The edge of a β-strand poses a particular chemical problem for a binder. Its backbone groups need hydrogen-bond partners in the right geometry, while the binder's side chains have to share space with whatever lies alongside. Here the target is a cytidyltransferase-like domain-containing protein from the Parcubacteria group, and beside the strand lies a helical surface that mixes greasy and charged residues. All structures and outcomes below are computed, not measured, and may be mistaken.

The target sequence is: MLPDTIAEPIKGKKVMVFGVFDGLHEGHRSFLSQARGLGDYVIAVVARDEVVEKLKGRSPLRPLESRIEELRKSGVIGEAVAGDTEPGRYSMVEAHRPAVIAFGYDQDALRADFMSRLDRFDFQIDVLVLKSFEPEKYHSSRMR

The starting binder, a 79-residue miniprotein, is: MSRARLIGREIIRLDGYLFPVEAYGSPDTDRIIVEVPAVRDPDGEEGPYFFARSVRRDDNSAEAILAQMREYAEAALRQ

Predicted starting complex, target first:
């Protein structure tokens, strides 16, 4: 009865997330912790400097390798990998075959782009949106 | 190049929540995308839970798709 009422961790279930991760903060840690709750193993796909610059007009504050290293040292993910050099390729989704892809509340454009390609993968993928981390509004939004 | 199109829409009502379900298909793939854009209380918003899943087209009856989404909805409410 207990397994029917409490979700049991699914062995080997891969969860993939995307982000720039330009300096880990509490919001990122909440996001990654929620993603880990969806499976056993989180793969963080880190946007390359040139992709961020092309899409947003500004380079990240930290180079790709530093962003990846900080994620690896954080203790909250299983693997951090670089994203594609060209947006929209999603080569790591084919390579890793995640069961779940989770997007942050603030990633609607990226999610829409991925959703336009979801039917091209020959395996089942569940796509979810995770809640934003706001422990208390006056704490997180006013601390800037 | 063909694009996925809306091929069905339904609302699952479960335990007072509404689960709007949308199905998208493309003629050049053998998969259908099933989406729940948001889960809503009839009187307001109750935390938007976007969910989508790709399924094989060969199990593409509207009844089968809705049964899968009802299972998802039930599981989501028990988390």

In the starting model, the binder's fourth strand pairs with the target strand running from Ile125 to Val129. Binder residues Phe50, Ala52 and Ser54 face the target's helical residues Arg111, Met115 and Leu118, while Phe51 and Arg53 lie over its Gln124, Asp126 and Leu128. The binder's third strand and the loop before it cover more of the helical surface, out to Asp119 and Arg120. Each variant makes one replacement in the best design so far and is compared with it.

We begin with Ala52 to Lys. This alanine in the binder's fourth strand rests against the target's Met115 and pairs, backbone to backbone, with Val127. The variant comes out far behind in the prediction, and no reliable binding arrangement emerges. A long, charged side chain probably cannot be housed where a methyl group sat.

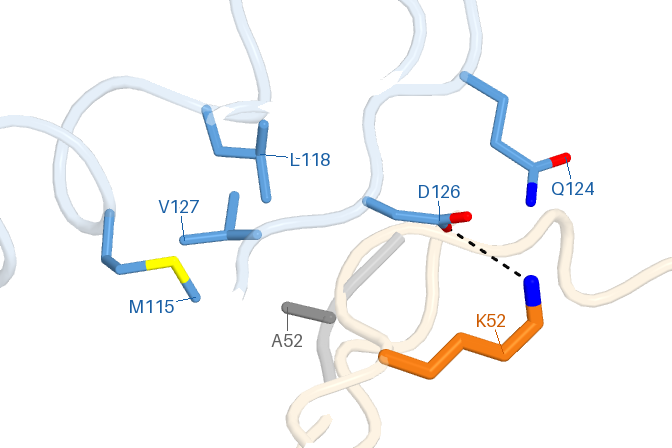
Ala52 to Lys near the target's Met115, Leu118 and Val127, with the old side chain gray, the new one orange and target residues blue. Each close-up shows one of several predicted models, with close polar atoms joined by dashes; the text goes by what most predictions agree on, which may be fewer bonds.

Ala52 to Glu puts the opposite charge beside the same Met115 and Val127. The prediction leaves it far behind as well, again without a trustworthy complex. Since both charges fail, the likely trouble is bulk or the cost of taking a charged group out of water.

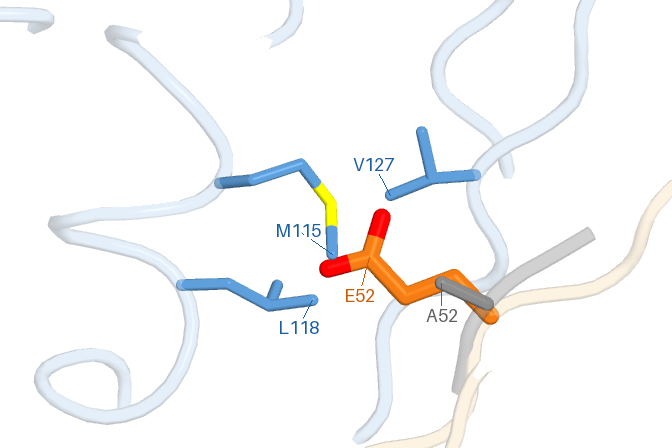
Ala52 to Glu, laid onto the earlier design's pose, with the target's Met115, Leu118 and Val127.

In the binder's third strand, Glu35 lies against the target's Met115. Replacing Glu35 with Pro puts the variant far behind in the prediction, with no dependable placement on the target. Proline lacks a backbone NH and restricts the chain's angles, so it may damage the binder's own sheet.

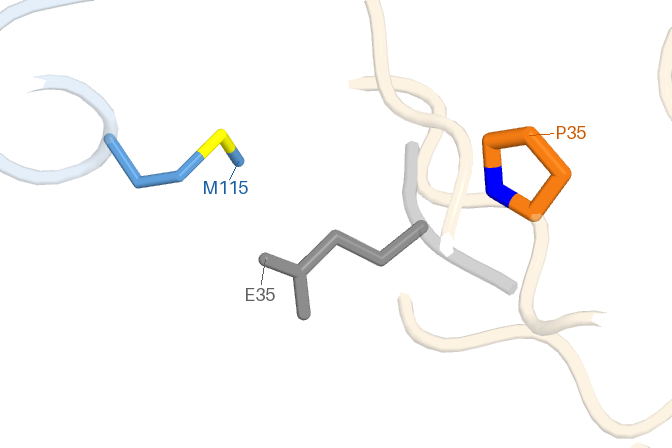
Glu35 to Pro, laid onto the earlier design's pose, beside the target's Met115.

Ile33 to Lys changes a residue on the same strand that touches the target's Leu118 and Asp119. This variant comes out behind in the prediction. The lysine hydrogen-bonds to the backbone of Met115, and the binder moves, gaining a salt bridge from its Arg31 to Asp119 but losing the one from its Asp28 to Arg120. The new polar contacts apparently do not repay the loss of a hydrophobic partner for Leu118.

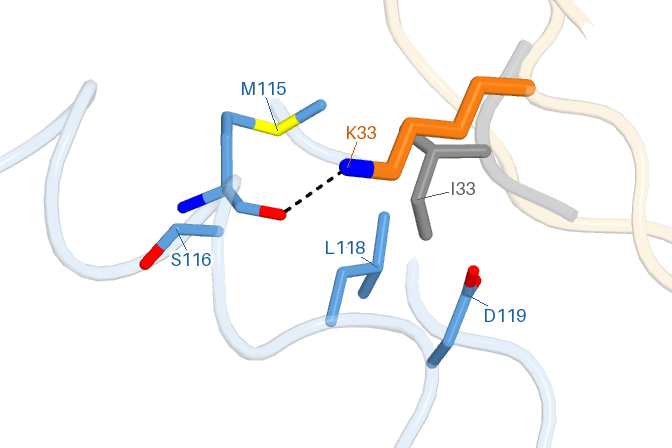
Ile33 to Lys among the target's Met115, Ser116, Leu118 and Asp119.

Ala52 to Ile tests an uncharged side chain at the position that touches Met115 and pairs with Val127. It falls behind in the prediction. The isoleucine only grazes the target's Asp126 and Val127, the backbone bond is gone, and the displaced binder brings its Tyr72 against Val100 and Asp126. The extra bulk seems to push the strands apart.

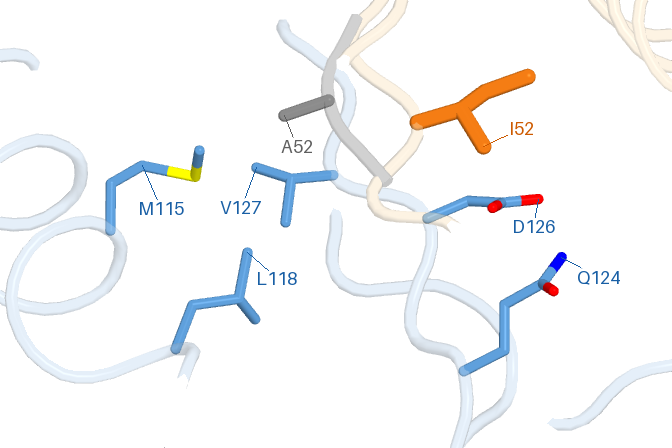
Ala52 to Ile with the target's Met115, Leu118, Asp126 and Val127.

Ala52 to Val is a smaller step from that same methyl group. In the prediction, it too comes out behind. Valine keeps the Met115 contact and the backbone bond to Val127, yet the binder still moves, and its Asp28 and Thr29 lose their hold on the target. Together, the four replacements suggest a tight space that tolerates bulk poorly and charge even less.

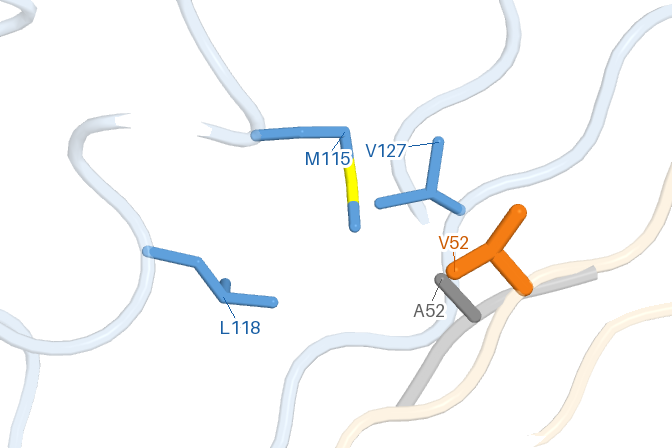
Ala52 to Val with the target's Met115, Leu118 and Val127.

Ser26, in a binder loop, only brushes the target's Asp119. With Ser26 to Arg, the prediction comes out about level. The arginine forms a salt bridge with Asp119 and a hydrogen bond to the backbone of Ser116, but the binder's Asp28 and Thr29 let go of Arg120. Gains and losses may simply cancel, and the starting design remains the best so far.

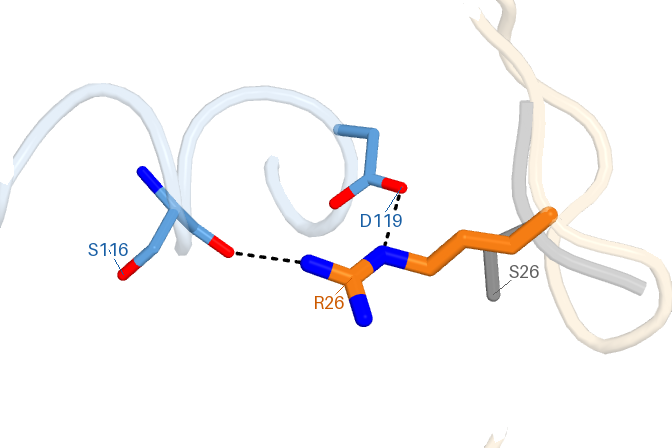
Ser26 to Arg near the target's Ser116 and Asp119.

Gln68 to Asp alters a residue in the binder's helix that has no lasting contact with the target. The variant comes out ahead in the prediction. The aspartate makes no steady contact either, and Asp28 and Thr29 again release Arg120, so the contacts do not explain the gain. They do suggest that the Arg120 salt bridge is dispensable. Asp68 is carried forward.

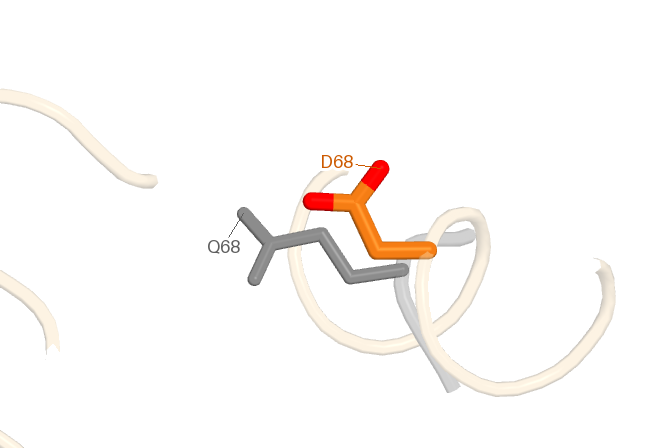
Gln68 to Asp, with the old binder laid onto the new pose and no target residue close enough to draw.

Ala4 to Tyr enlarges a loop residue near the binder's N-terminus, also without a steady target partner. The prediction places this variant behind. Tyrosine touches and hydrogen-bonds to the target's Asp119, but the binder resettles and its Ile33 loses contact with that residue. The new ring may be displacing a better fit.

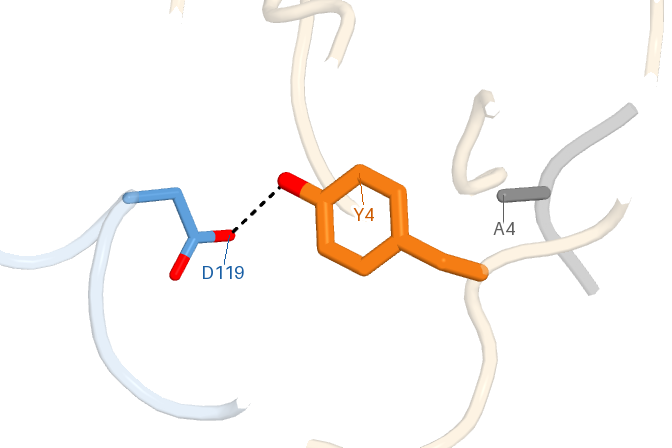
Ala4 to Tyr by the target's Asp119, with the old binder laid onto the new pose.

On the binder's fourth strand, Phe51 covers the target's Asp126 and Leu128. Phe51 to Arg comes out far behind in the prediction, and the model finds no convincing way to dock it. Although arginine could in principle pair with Asp126, it is probably a poor substitute for a flat hydrophobic ring over Leu128.

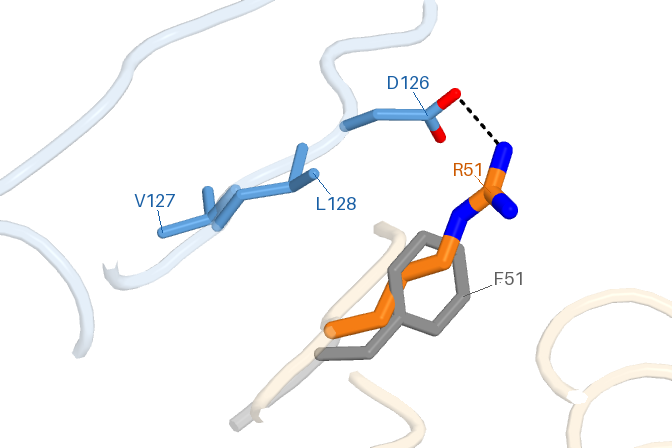
Phe51 to Arg with the target's Asp126, Val127 and Leu128.

Arg31 to Lys keeps the positive charge on a third-strand residue that now lies against the target's Asp119 and Phe123. It comes out roughly even in the prediction and is not kept. Lysine still touches Asp119 and hydrogen-bonds to the backbone of Phe121, while a change in seating brings the binder's Ser26 onto Asp119. Either long, basic side chain seems able to serve here.

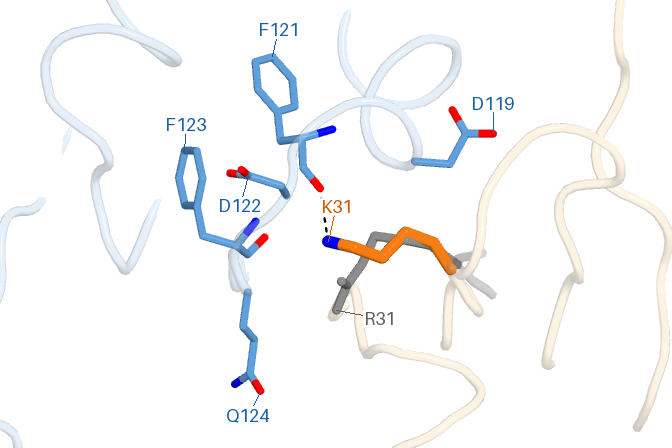
Arg31 to Lys with the target's Asp119, Phe121, Asp122 and Phe123.

Arg31 to Leu removes the charge from that same spot by Asp119 and Phe123. Here the prediction drops far behind and offers no credible complex. Set beside the lysine result, this suggests that the position needs length, positive charge or both, which would suit the nearby Asp119 and Asp122 of the target.

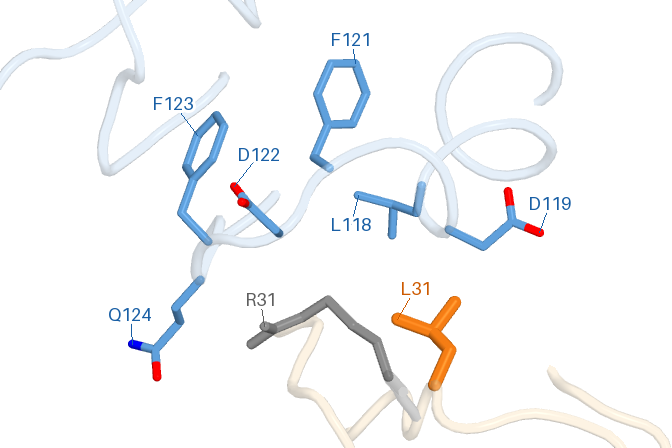
Arg31 to Leu with the target's Leu118, Asp119, Asp122 and Phe123.

Arg78 to Gln changes the end of the binder's helix, which has no steady partner on the target. The variant is neither clearly ahead nor behind in the prediction. Glutamine also stays clear of the target, consistent with a position that matters little to the interface, and Arg78 is retained.

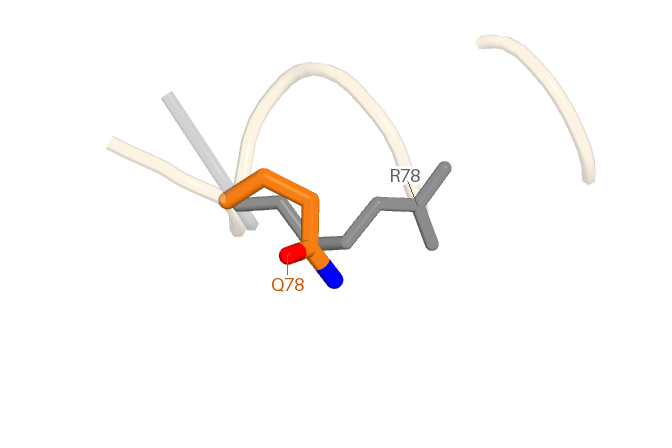
Arg78 to Gln, with the old binder laid onto the new pose and no target residue within drawing range.

Ile33 to Ser shortens the binder side chain that meets the target's Leu118 and Asp119. The result is behind in the prediction. Serine scarcely reaches Leu118, and the binder changes position. A long polar residue and a short one have now both lost ground, which points to hydrophobic contact as the isoleucine's contribution.

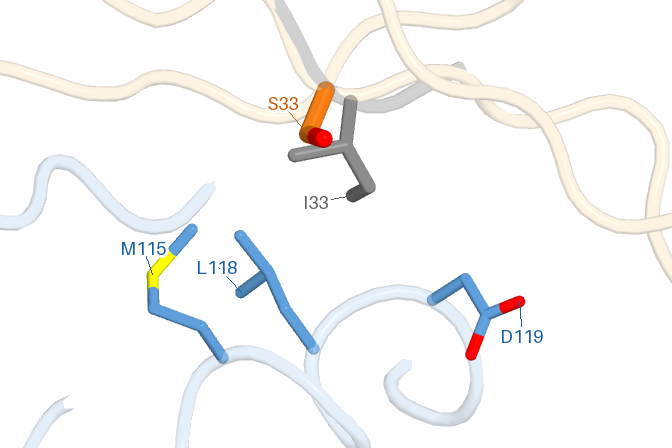
Ile33 to Ser with the target's Met115, Leu118 and Asp119.

Phe51 to Val puts a smaller hydrophobic group in place of the ring over Asp126 and Leu128. It comes out behind in the prediction, though less severely than arginine. The binder shifts so that valine pairs with the backbone of the target's Val127 and touches Val127, Leu128 and Val129. Hydrophobic character seems to preserve some fit, but the broad ring may be needed to hold the original strand alignment.

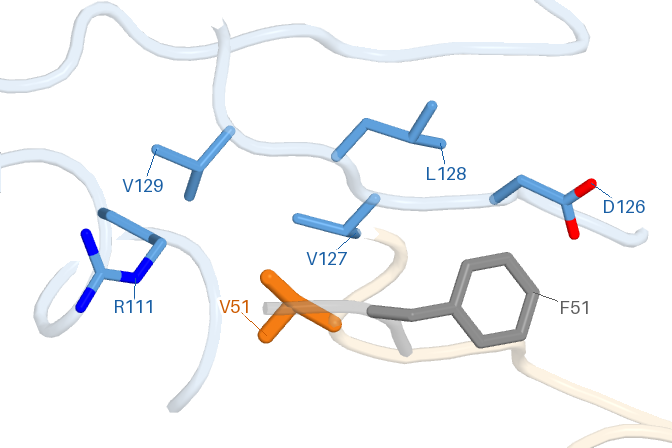
Phe51 to Val along the target's Asp126, Val127, Leu128 and Val129.

Asp28 to Arg reverses the charge of a binder loop residue that, in the best design so far, no longer has a steady target contact. The prediction puts this variant ahead. Arginine has no steady partner either, but the binder adjusts so that its Ser26 hydrogen-bonds to the target's Asp119 and its Thr29 to that residue's backbone. A more positive loop may settle more readily beside this aspartate. Arg28 joins Asp68 in the best design so far.

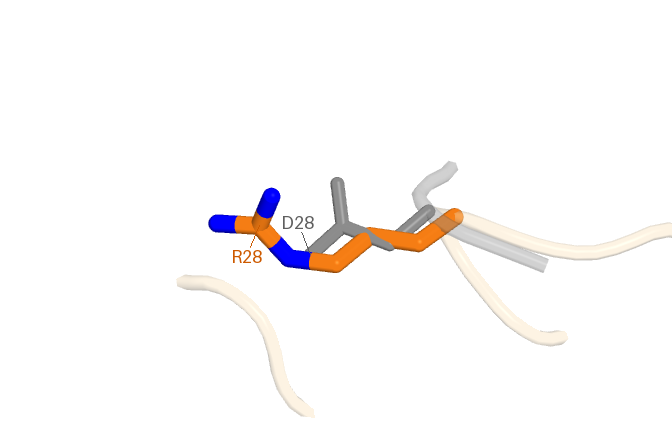
Asp28 to Arg, with no target residue near enough to be shown.

Pro20 to Asp affects a residue in the binder's second strand with no persistent target contact. This one lands behind in the prediction. The aspartate gains no partner, and as the binder moves, its Phe50 leaves Val127 and its Ser54 side chain loses hydrogen bonds to the backbone of Phe123 and Ile125. The effect is presumably indirect, perhaps through the shape of the sheet.

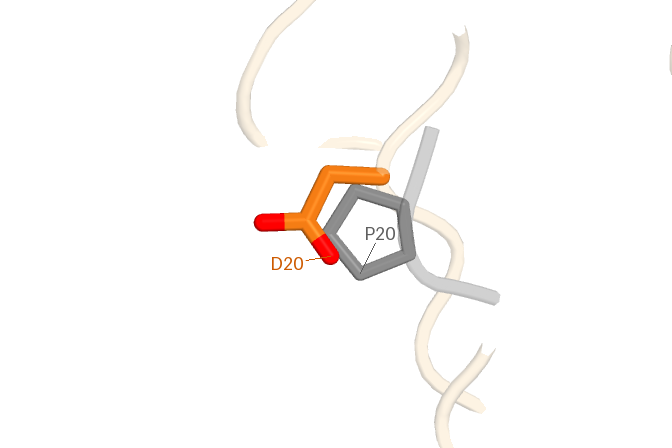
Pro20 to Asp, with no target residue close enough to appear.

Ser54 to Val changes that fourth-strand serine itself, which touches the target's Leu118, pairs with Ile125 through the backbone, and hydrogen-bonds through its side chain to the backbone of Phe123 and Ile125. The variant comes out far behind in the prediction, with no well-defined complex. Valine is bulkier and has no hydroxyl, so it probably crowds these backbone groups while leaving them unsatisfied.

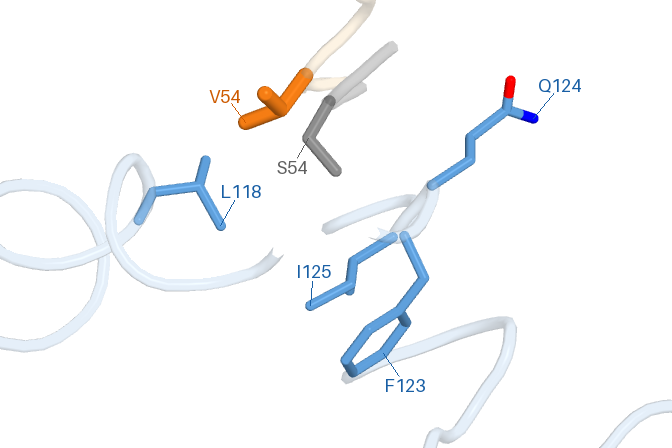
Ser54 to Val with the target's Leu118, Phe123, Gln124 and Ile125.

Phe50 to Trp enlarges the fourth-strand ring that sits among the target's Arg111, Met115, Val127 and Val129. The variant comes out ahead in the prediction and is kept. The binder rearranges so that tryptophan lies against Asp4 and Thr5 in the target's N-terminal loop, while the binder's Tyr49 takes over the contacts with Arg111 and Val129. The likely benefit is a wider interface, with two aromatic residues covering separate patches.

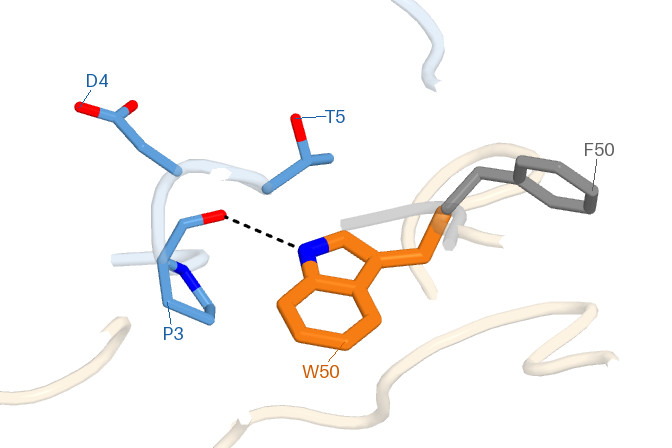
Phe50 to Trp with the target's Pro3, Asp4 and Thr5, the old binder laid onto the new pose.

The best design overall carries Asp28 to Arg, Phe50 to Trp and Gln68 to Asp, and comes out far ahead of the start in the prediction.

Its sequence is: MSRARLIGREIIRLDGYLFPVEAYGSPRTDRIIVEVPAVRDPDGEEGPYWFARSVRRDDNSAEAILADMREYAEAALRQ

Its interface is modelled with confidence. The binder's Ala52 and Ser54 keep their strand pairing, and its Arg28 now forms a salt bridge with the target's Asp119, although it also lies near the like-charged Arg120. The target's N-terminal loop is engaged more widely too, with binder residues Tyr17, Phe19, Val39 and Leu77 gathered around Pro3.

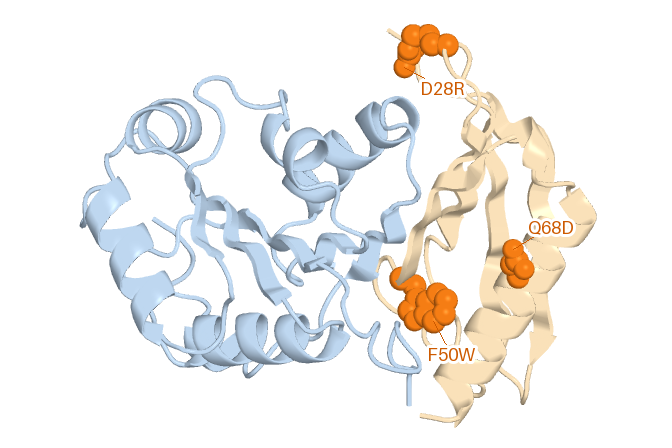
The whole final complex, with the target pale blue, the binder pale orange and the side chains that differ from the start as orange spheres.

For this target, the predictions favor a binder strand paired with Ile125 and Val127, carrying a very small side chain at binder position 52 and a small hydrogen-bonding one at 54. They favor an aromatic ring at 51 over the target's Leu128, a hydrophobic residue at 33 against Leu118, and tryptophan at 50 reaching the N-terminal loop while Tyr49 covers Arg111 and Val129. Near the target's Asp119, they prefer a long, basic residue at 31 and arginine over aspartate at 28, although extra contacts to Asp119 do not guarantee a gain. They weigh against bulk or charge at 52, loss of the hydroxyl at 54, polar replacements at 33 and 51, proline at 35, tyrosine at 4 and aspartate at 20.